# Nanobody edits against a DUF3617 domain-containing protein

The target is a DUF3617 domain-containing protein from Comamonadaceae.

Target sequence: MRKLLFTACLLMAAPLLQAAGESAPANAPPLTGTWSWSLFGGSCTETWQYRSNRTVLSTSGQEVAEKTYEVAKLPDANGFYKLVETVVRQNDKKDCSGALLEGPGEQITRFIQFSPQRDKMLVCEKASLQACFGPVSKME

Starting nanobody, numbered sequentially rather than by an antibody scheme: QLQLVESGGGLVQAGGSLRLSCTASGSKYGMGWFRQGPGKEREFVAYINSDGGATYYADSVKGRFTISRDNAKNTLYLQMNSLKSEDTAVYYCAAVRIRTFIIDVWGKGTRVTVSS

Here is the predicted structure of the unmutated complex.
């Protein structure tokens, strides 16, 4: 019943066992959806709508921007996912801090951690907890 | 390297006024005032962006407090009018990074006591 020429069984079992045992989607960042953060006692709100097609619509005060994004499929050893956003278009209005985006092609790099319930995220300048903001809450 | 020093706190009667000052070394920040009352967590009071063109206030102080800055003097101000006992707190200035709102530096605080 077992043929050593069905080492394909061994190869098939090993690749199938690895494929079956490896669940990259379970480790995928739960970024898709709409996220919100309120500033200045609620006087200014930021929202980010991450879509499955790797686009994000961001708003901050009067600023509206459409961006593309790339996010790491796996976290680093400290639990951070690298997120890179590239501005595609913007309305040239100021954000909550009174700043303007530089324009189309600007790249913004952040490092994010998710709460255990995956309904909050911490957004950092580096893959460390020293310069972070949030938590940013997932809406709905 | 950035240091924030508050001044102008003191004892004042309800209905009175005070002006707080904060000396800062750097005009590229947005600036904020925060306060911590007895037994309370630190709370937001007011924010002014780096060029002074936008301001935000907590609802509890709107119409009574005015934030301003003089970038030539690297000085942040908080004019506090119509003071109430609930305004009693230690007031802190803060340097706020643009776009990320990370607070780089806190001042040491100045105490305001409003007596009835």
């Amino acid at each position: 019943m077992r043929k050593l020429l069905f080492t394909a069984c061994l190869l098939m079992a090993a690749p199938l066992l690895q494929a079956a045992g490896e669940s990259a989607p379970a480790n995928a960042p739960p970024l898709t959806g709409t996220w919100s953060w309120s500033l200045f006692g609620g006087s200014c709100t930021e929202t980010w709508q991450y879509r499955s097609n790797r686009t994000v619509l961001s708003t901050s005060g009067q600023e509206v921007a459409e961006k593309t994004y790339e996010v790491a499929k796996l976290p680093d050893a400290n639990g951070f996912y690298k997120l890179v956003e590239t501005v595609v278009r913007q309305n040239d209005k100021k954000d909550c801090s009174g700043a303007l985006l530089e324009g189309p092609g600007e790249q913004i790099t952040r490092f994010i951690q998710f709460s255990p319930q995956r309904d909050k995220m911490l957004v950092c300048e580096k893959a460390s907890l020293q310069a972070c903001f949030g938590p940013v809450s997932k809406m709905e | 390297q950035l240091q924030l020093v508050e001044s102008g706190g003191g004892l004042v009667q309800a209905g009175g006024s005070l002006r707080l000052s904060c000396t800062a070394s750097g005009s590229k920040y947005g600036m904020g005032w925060f306060r911590q009352g007895p037994g309370k967590e630190r709370e937001f009071v007011a924010y002014i962006n780096s060029d002074g063109g936008a301001t935000y206030y907590a609802d509890s102080v709107k119409g009574r407090f005015t934030i301003s800055r003089d970038n030539a003097k690297n000085t942040l101000y908080l004019q506090m009018n119509s003071l109430k006992s609930e305004d009693t707190a230690v007031y802190y200035c803060a340097a706020v990074r643009i776009r990320t709102f990370i607070i780089d530096v806190w001042g040491k605080g100045t105490r305001v006591t409003v007596s009835s």

All structures and effects described here are computed predictions, and none is confirmed by experiment.

## CDR3 and the flank of CDR2

Problem 1. The starting nanobody is the current lead. Its R99, in the CDR3 loop, forms salt bridges with target E63 and D95, lies against target L101 and makes a backbone hydrogen bond to target S97. What does R to S at position 99 do?

Solution. Predicted affinity falls sharply, and no reliable binding arrangement emerges. Serine is short and neutral, so it probably cannot replace arginine at this acidic patch.

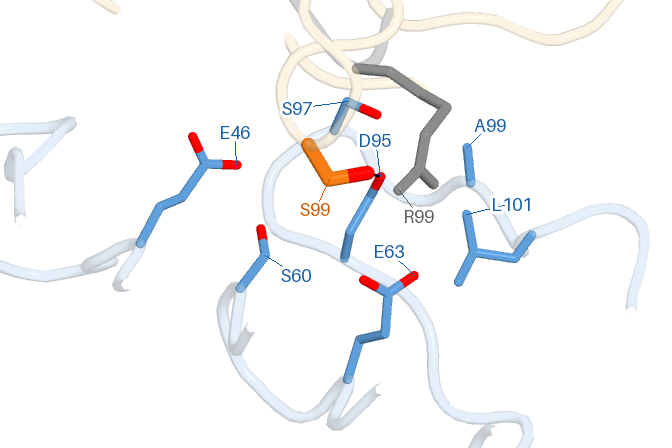
R to S at position 99, near target E63, D95 and S97, with the old side chain gray, the new one orange and target residues blue. The close-ups each come from a single predicted structure, whose polar contacts are dashed; the text goes by what most predictions agree on, which may be fewer bonds.

Problem 2. Binder Y56 rests against target F40, S43 and C44. How does a design with Y to R at position 56 fare?

Solution. Predicted affinity is essentially unchanged, and the current lead stays. R56 still touches target F40 and C44, and trades S43 for packing and a hydrogen bond at target C96, the bond going to its backbone. The exchange appears roughly even.

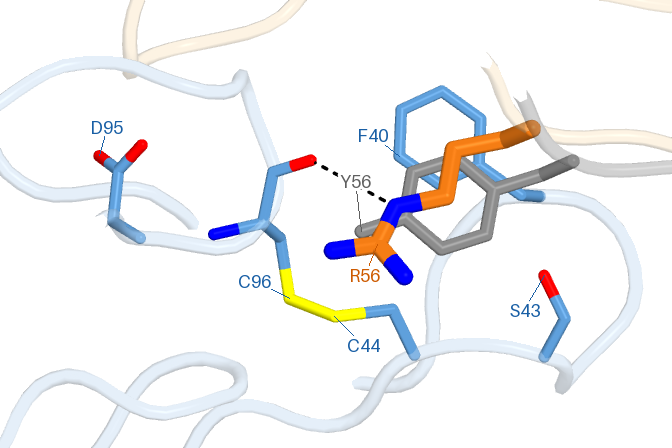
Y to R at position 56, with target F40, S43, C44 and C96.

Problem 3. Binder I98 touches target A99. What follows from I to H at position 98?

Solution. The design is a better predicted binder and becomes the current lead. H98 lies against target S97, while binder N49 gains a hydrogen bond to that residue's backbone. Closer engagement of this target loop may explain the gain.

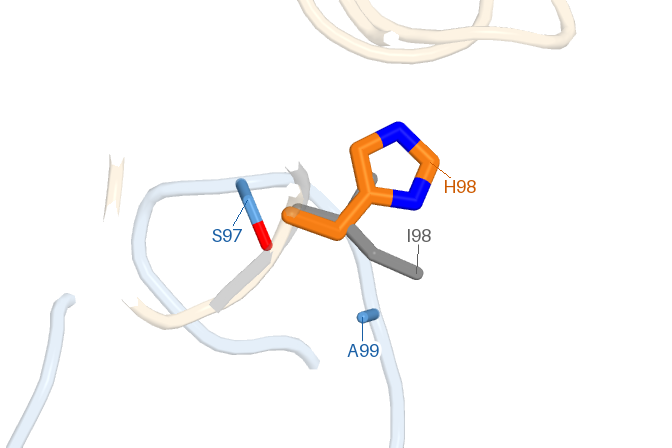
I to H at position 98, with target S97 and A99.

Problem 4. Binder F101 contacts target L39, F40, C96 and S97. What is the effect of F to P at position 101?

Solution. The predicted effect is negative, so the edit is dropped. P101 meets target W37, L39 and F133 as the binder shifts. Binder N49 and H98 lose their contacts with target S97, and R99 stops packing against target D95. Proline's constrained backbone probably distorts CDR3.

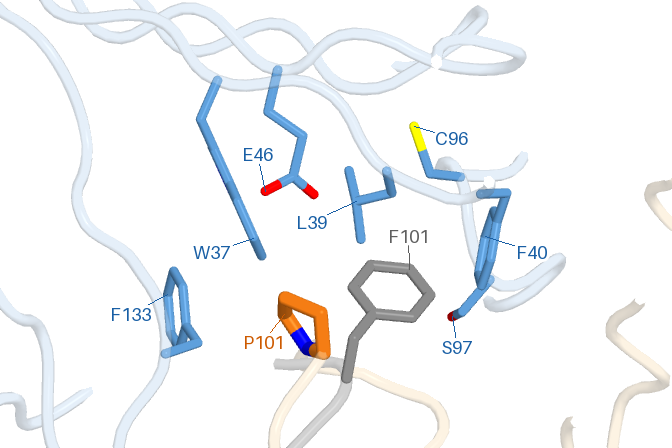
F to P at position 101, with target W37, L39, F40 and F133.

Problem 5. Binder R99 still pairs with target E63 and D95 and contacts target S97 and L101. What happens with R to I at position 99?

Solution. The design is predicted to bind far more weakly and cannot be placed on the target with confidence. Isoleucine offers hydrophobic bulk yet fails as serine does, which suggests that this site needs arginine's charge and reach.

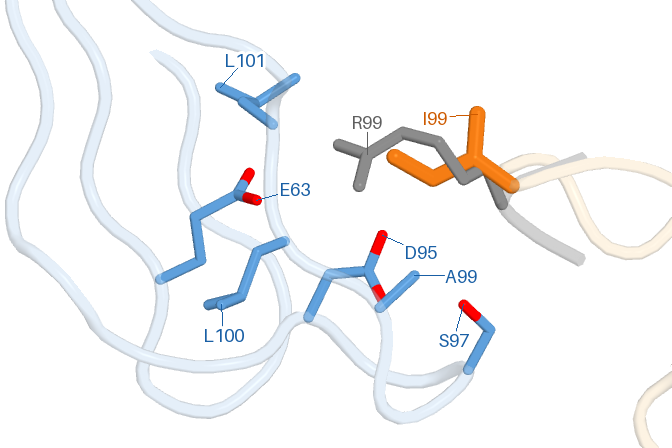
R to I at position 99, with target E63, D95 and L101.

Problem 6. Binder T100 touches target F133, and F101 touches target L39, F40, C96 and S97. What comes of combining T to Q at position 100 with F to K at position 101?

Solution. The pair is expected to reduce affinity greatly, and the modelled complex is too uncertain to give contacts. Glutamine may crowd its site, or lysine may bury a charge among nonpolar residues, but this design cannot separate the two.

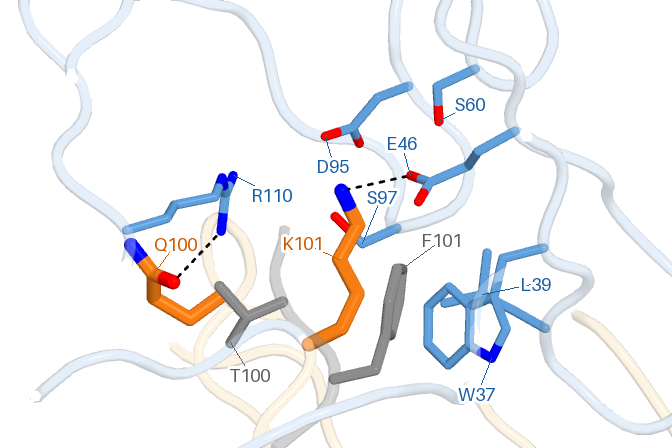
T to Q at position 100 and F to K at position 101, with target W37, L39, E46 and S97.

Problem 7. Binder V96 has no consistent target contact, while F101 lies against target L39, F40, C96 and S97. What comes of V to I at position 96 together with F to G at position 101?

Solution. Predicted affinity rises, and both edits enter the current lead. I96 makes no consistent contact either, and G101 only grazes target L39. The binder shifts: its F44 reaches target G41, and its Y47 gains packing and a hydrogen bond to the backbone at target S97, while N49 loses its bond there. Glycine may let the loop settle differently, or isoleucine may support it better; neither can be credited alone.

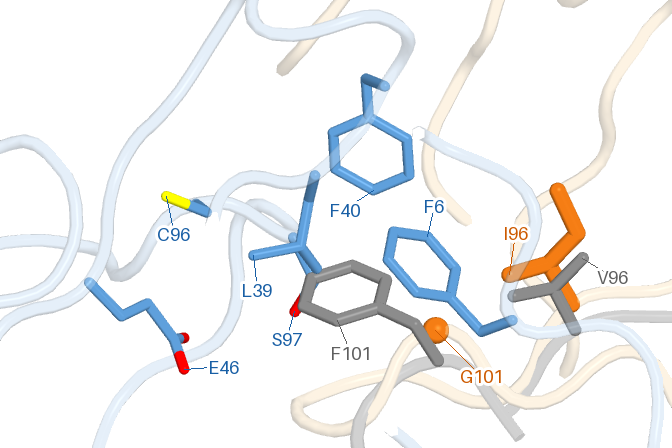
V to I at position 96 and F to G at position 101, with target L39, F40, C96 and S97.

## CDR2 and the middle of CDR3

Problem 8. Binder G53, in CDR2, makes no lasting contact with the target. What does G to D at position 53 do?

Solution. The design is predicted to bind more tightly and takes over as the current lead. D53 forms a salt bridge with target K94, and binder N49 now touches target G98. The added charge pairing is the likely cause.

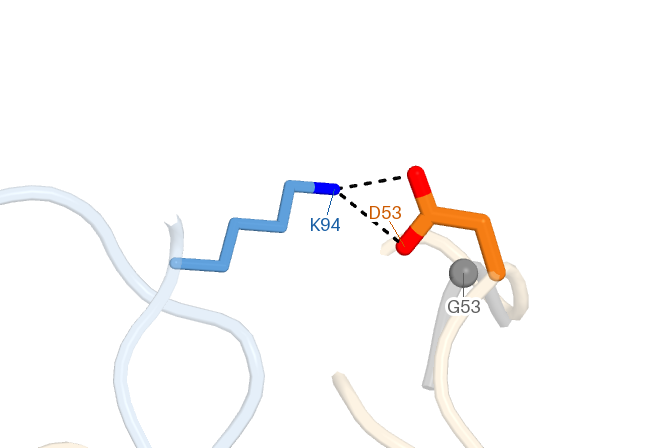
G to D at position 53, with target K94.

Problem 9. Binder T100 sits against target F133. How does T to V at position 100 fare?

Solution. The design is a much poorer predicted binder, with no dependable placement on the target. Valine is about the size of threonine but has a methyl in place of the hydroxyl. That hydroxyl may help shape the loop, though the F133 contact alone does not explain the loss.

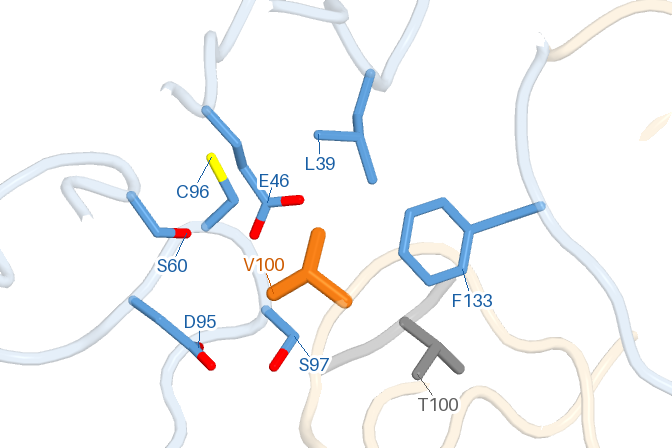
T to V at position 100, with target L39, C96, S97 and F133.

Problem 10. Binder H98 now touches target S97 and A99. What follows from H to M at position 98?

Solution. The predicted effect is neutral, so H98 stays. M98 lies along target S97, G98 and A99, and binder R99 adds a contact with target A99. Histidine and methionine both reach S97, which may be enough here.

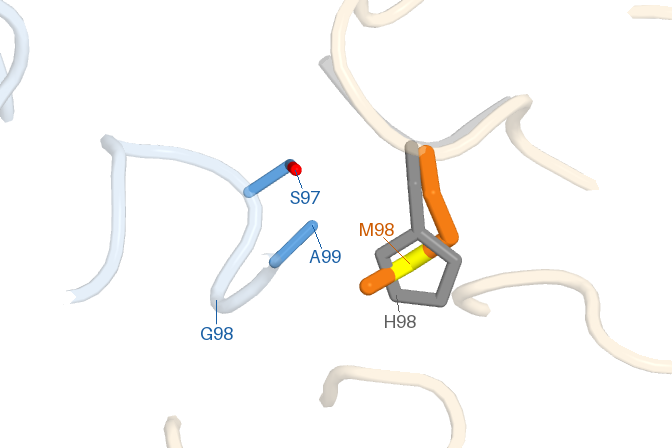
H to M at position 98, with target S97, G98 and A99.

## The target surfaces around A131 and F40

Problem 11. Binder I102 nestles against target E125, A131, C132 and F133. What is the effect of I to L at position 102?

Solution. Predicted affinity holds about level, and the current lead keeps I102. L102 retains these contacts except F133, and binder R97 stops packing against target E125. A similarly sized hydrophobic side chain seems to serve about equally well.

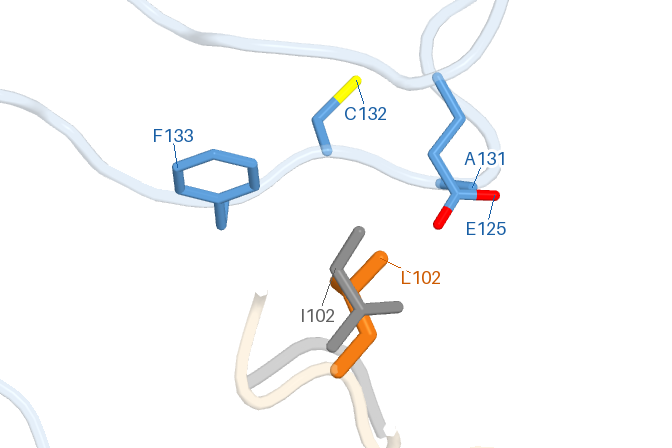
I to L at position 102, with target E125, A131, C132 and F133.

Problem 12. Binder Y47 touches target F40 and S97 and hydrogen-bonds to the S97 backbone. Binder R99 engages target E63, D95, S97 and L101. What happens with Y to L at position 47 plus R to H at position 99?

Solution. Predicted affinity falls steeply, leaving no trustworthy model of the complex. Leucine lacks tyrosine's hydroxyl, and histidine is shorter than arginine and mostly uncharged. The earlier designs suggest that losing R99 could suffice, but each edit's share is unknown.

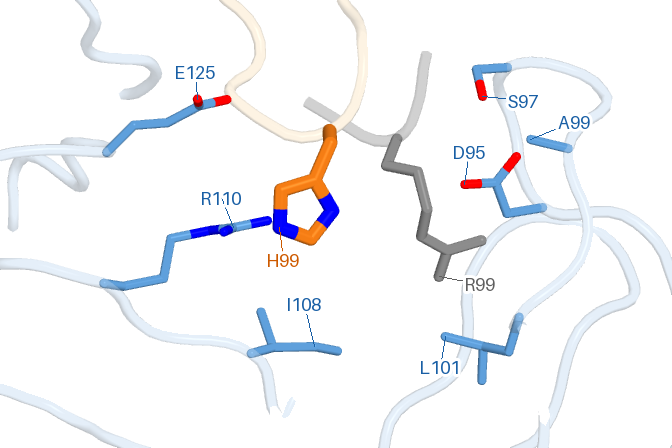
R to H at position 99, overlaid on the earlier design's pose, with target D95, S97, A99 and L101.

Problem 13. Binder Y47 spans target F40 and S97, bonding to the latter's backbone. What does Y to I at position 47 do by itself?

Solution. The predicted effect is strongly negative, and the binder's position becomes uncertain. Isoleucine is hydrophobic but has neither ring nor hydroxyl, so it probably cannot link these two target loops.

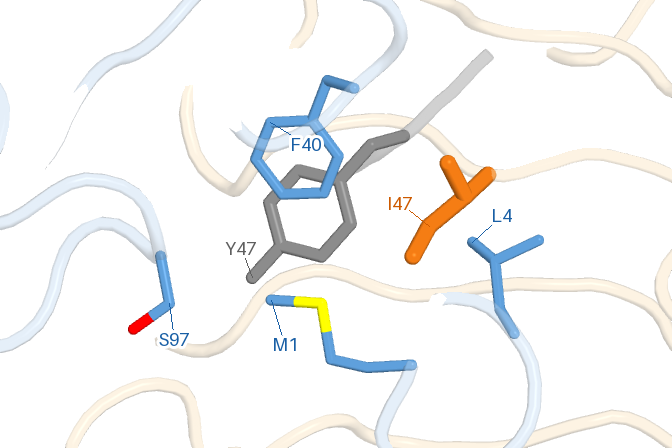
Y to I at position 47, with target F40 and S97.

Problem 14. Binder I102 still covers target E125, A131, C132 and F133. How does I to N at position 102 fare?

Solution. The edit is expected to reduce affinity substantially. N102 only brushes target A131, C132 and F133, while binder F44 loses target G41 and binder H98 loses target A99. Since leucine is tolerated, asparagine's polarity is the likely mismatch with this largely nonpolar patch.

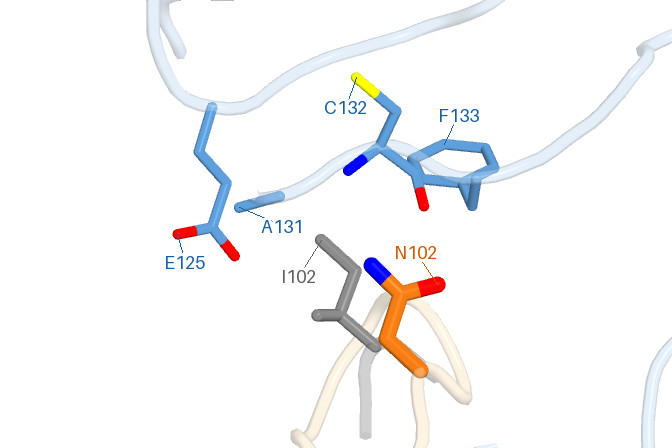
I to N at position 102, with target E125, A131, C132 and F133.

Problem 15. In the current lead, binder I96 has come to rest against target F40. What follows from I to Q at position 96?

Solution. The design is predicted to bind much more weakly and finds no convincing fit. A polar amide probably suits the F40 ring poorly, and it may also unsettle the base of CDR3.

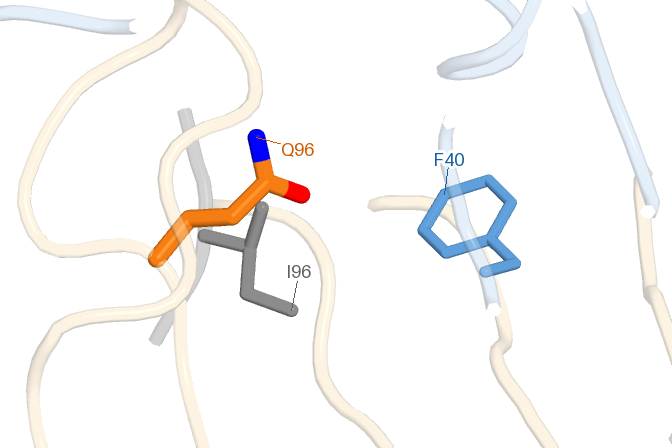
I to Q at position 96, with target F40.

Problem 16. Binder Y56 now contacts target F40, S43, C44 and C96 and hydrogen-bonds to the C96 backbone. What is the effect of Y to M at position 56?

Solution. The edit is expected to enhance affinity and joins the current lead. M56 touches only target F40, which binder F34 now reaches too, while binder F44 loses target G41. Flexible methionine may allow a snugger fit around F40, although the contacts do not fully explain the gain.

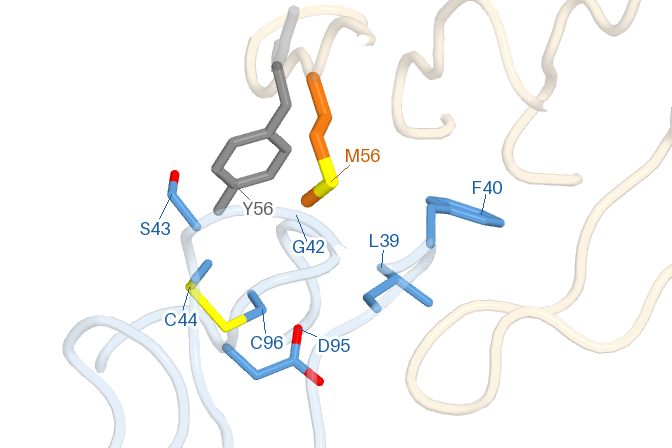
Y to M at position 56, with target F40, S43, C44 and C96.

## The whole interface

This last design is the best overall and a far better predicted binder than the start. It carries G to D at position 53, Y to M at position 56, V to I at position 96, I to H at position 98 and F to G at position 101.

Final sequence: QLQLVESGGGLVQAGGSLRLSCTASGSKYGMGWFRQGPGKEREFVAYINSDGDATMYADSVKGRFTISRDNAKNTLYLQMNSLKSEDTAVYYCAAIRHRTGIIDVWGKGTRVTVSS

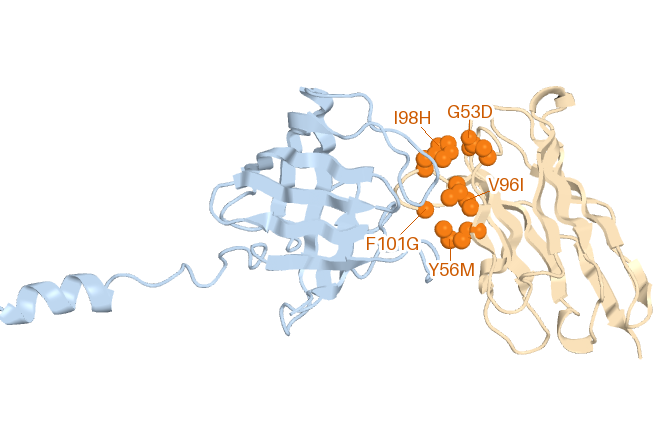
The final complex, with the target pale blue, the binder pale orange and side chains that differ from the start as orange spheres.

The predictions favor a binder that surrounds target F40 with aromatic and nonpolar side chains, here F34, F44, Y47, M56 and I96, with Y47 also bonding to the backbone of target S97. They also favor complementary charges: binder R99 against target E63 and D95, and binder D53 against target K94. Binder R97 pairs with target E125, though no design tests it.

Along the binder's CDR3, the preferred residues are histidine or methionine at 98, threonine at 100, and isoleucine or leucine at 102. Position 101 can do without a side chain, at least alongside I96. The predictions argue against replacing R99 or Y47, and against valine at 100, proline at 101 and polar amides at 96 or 102.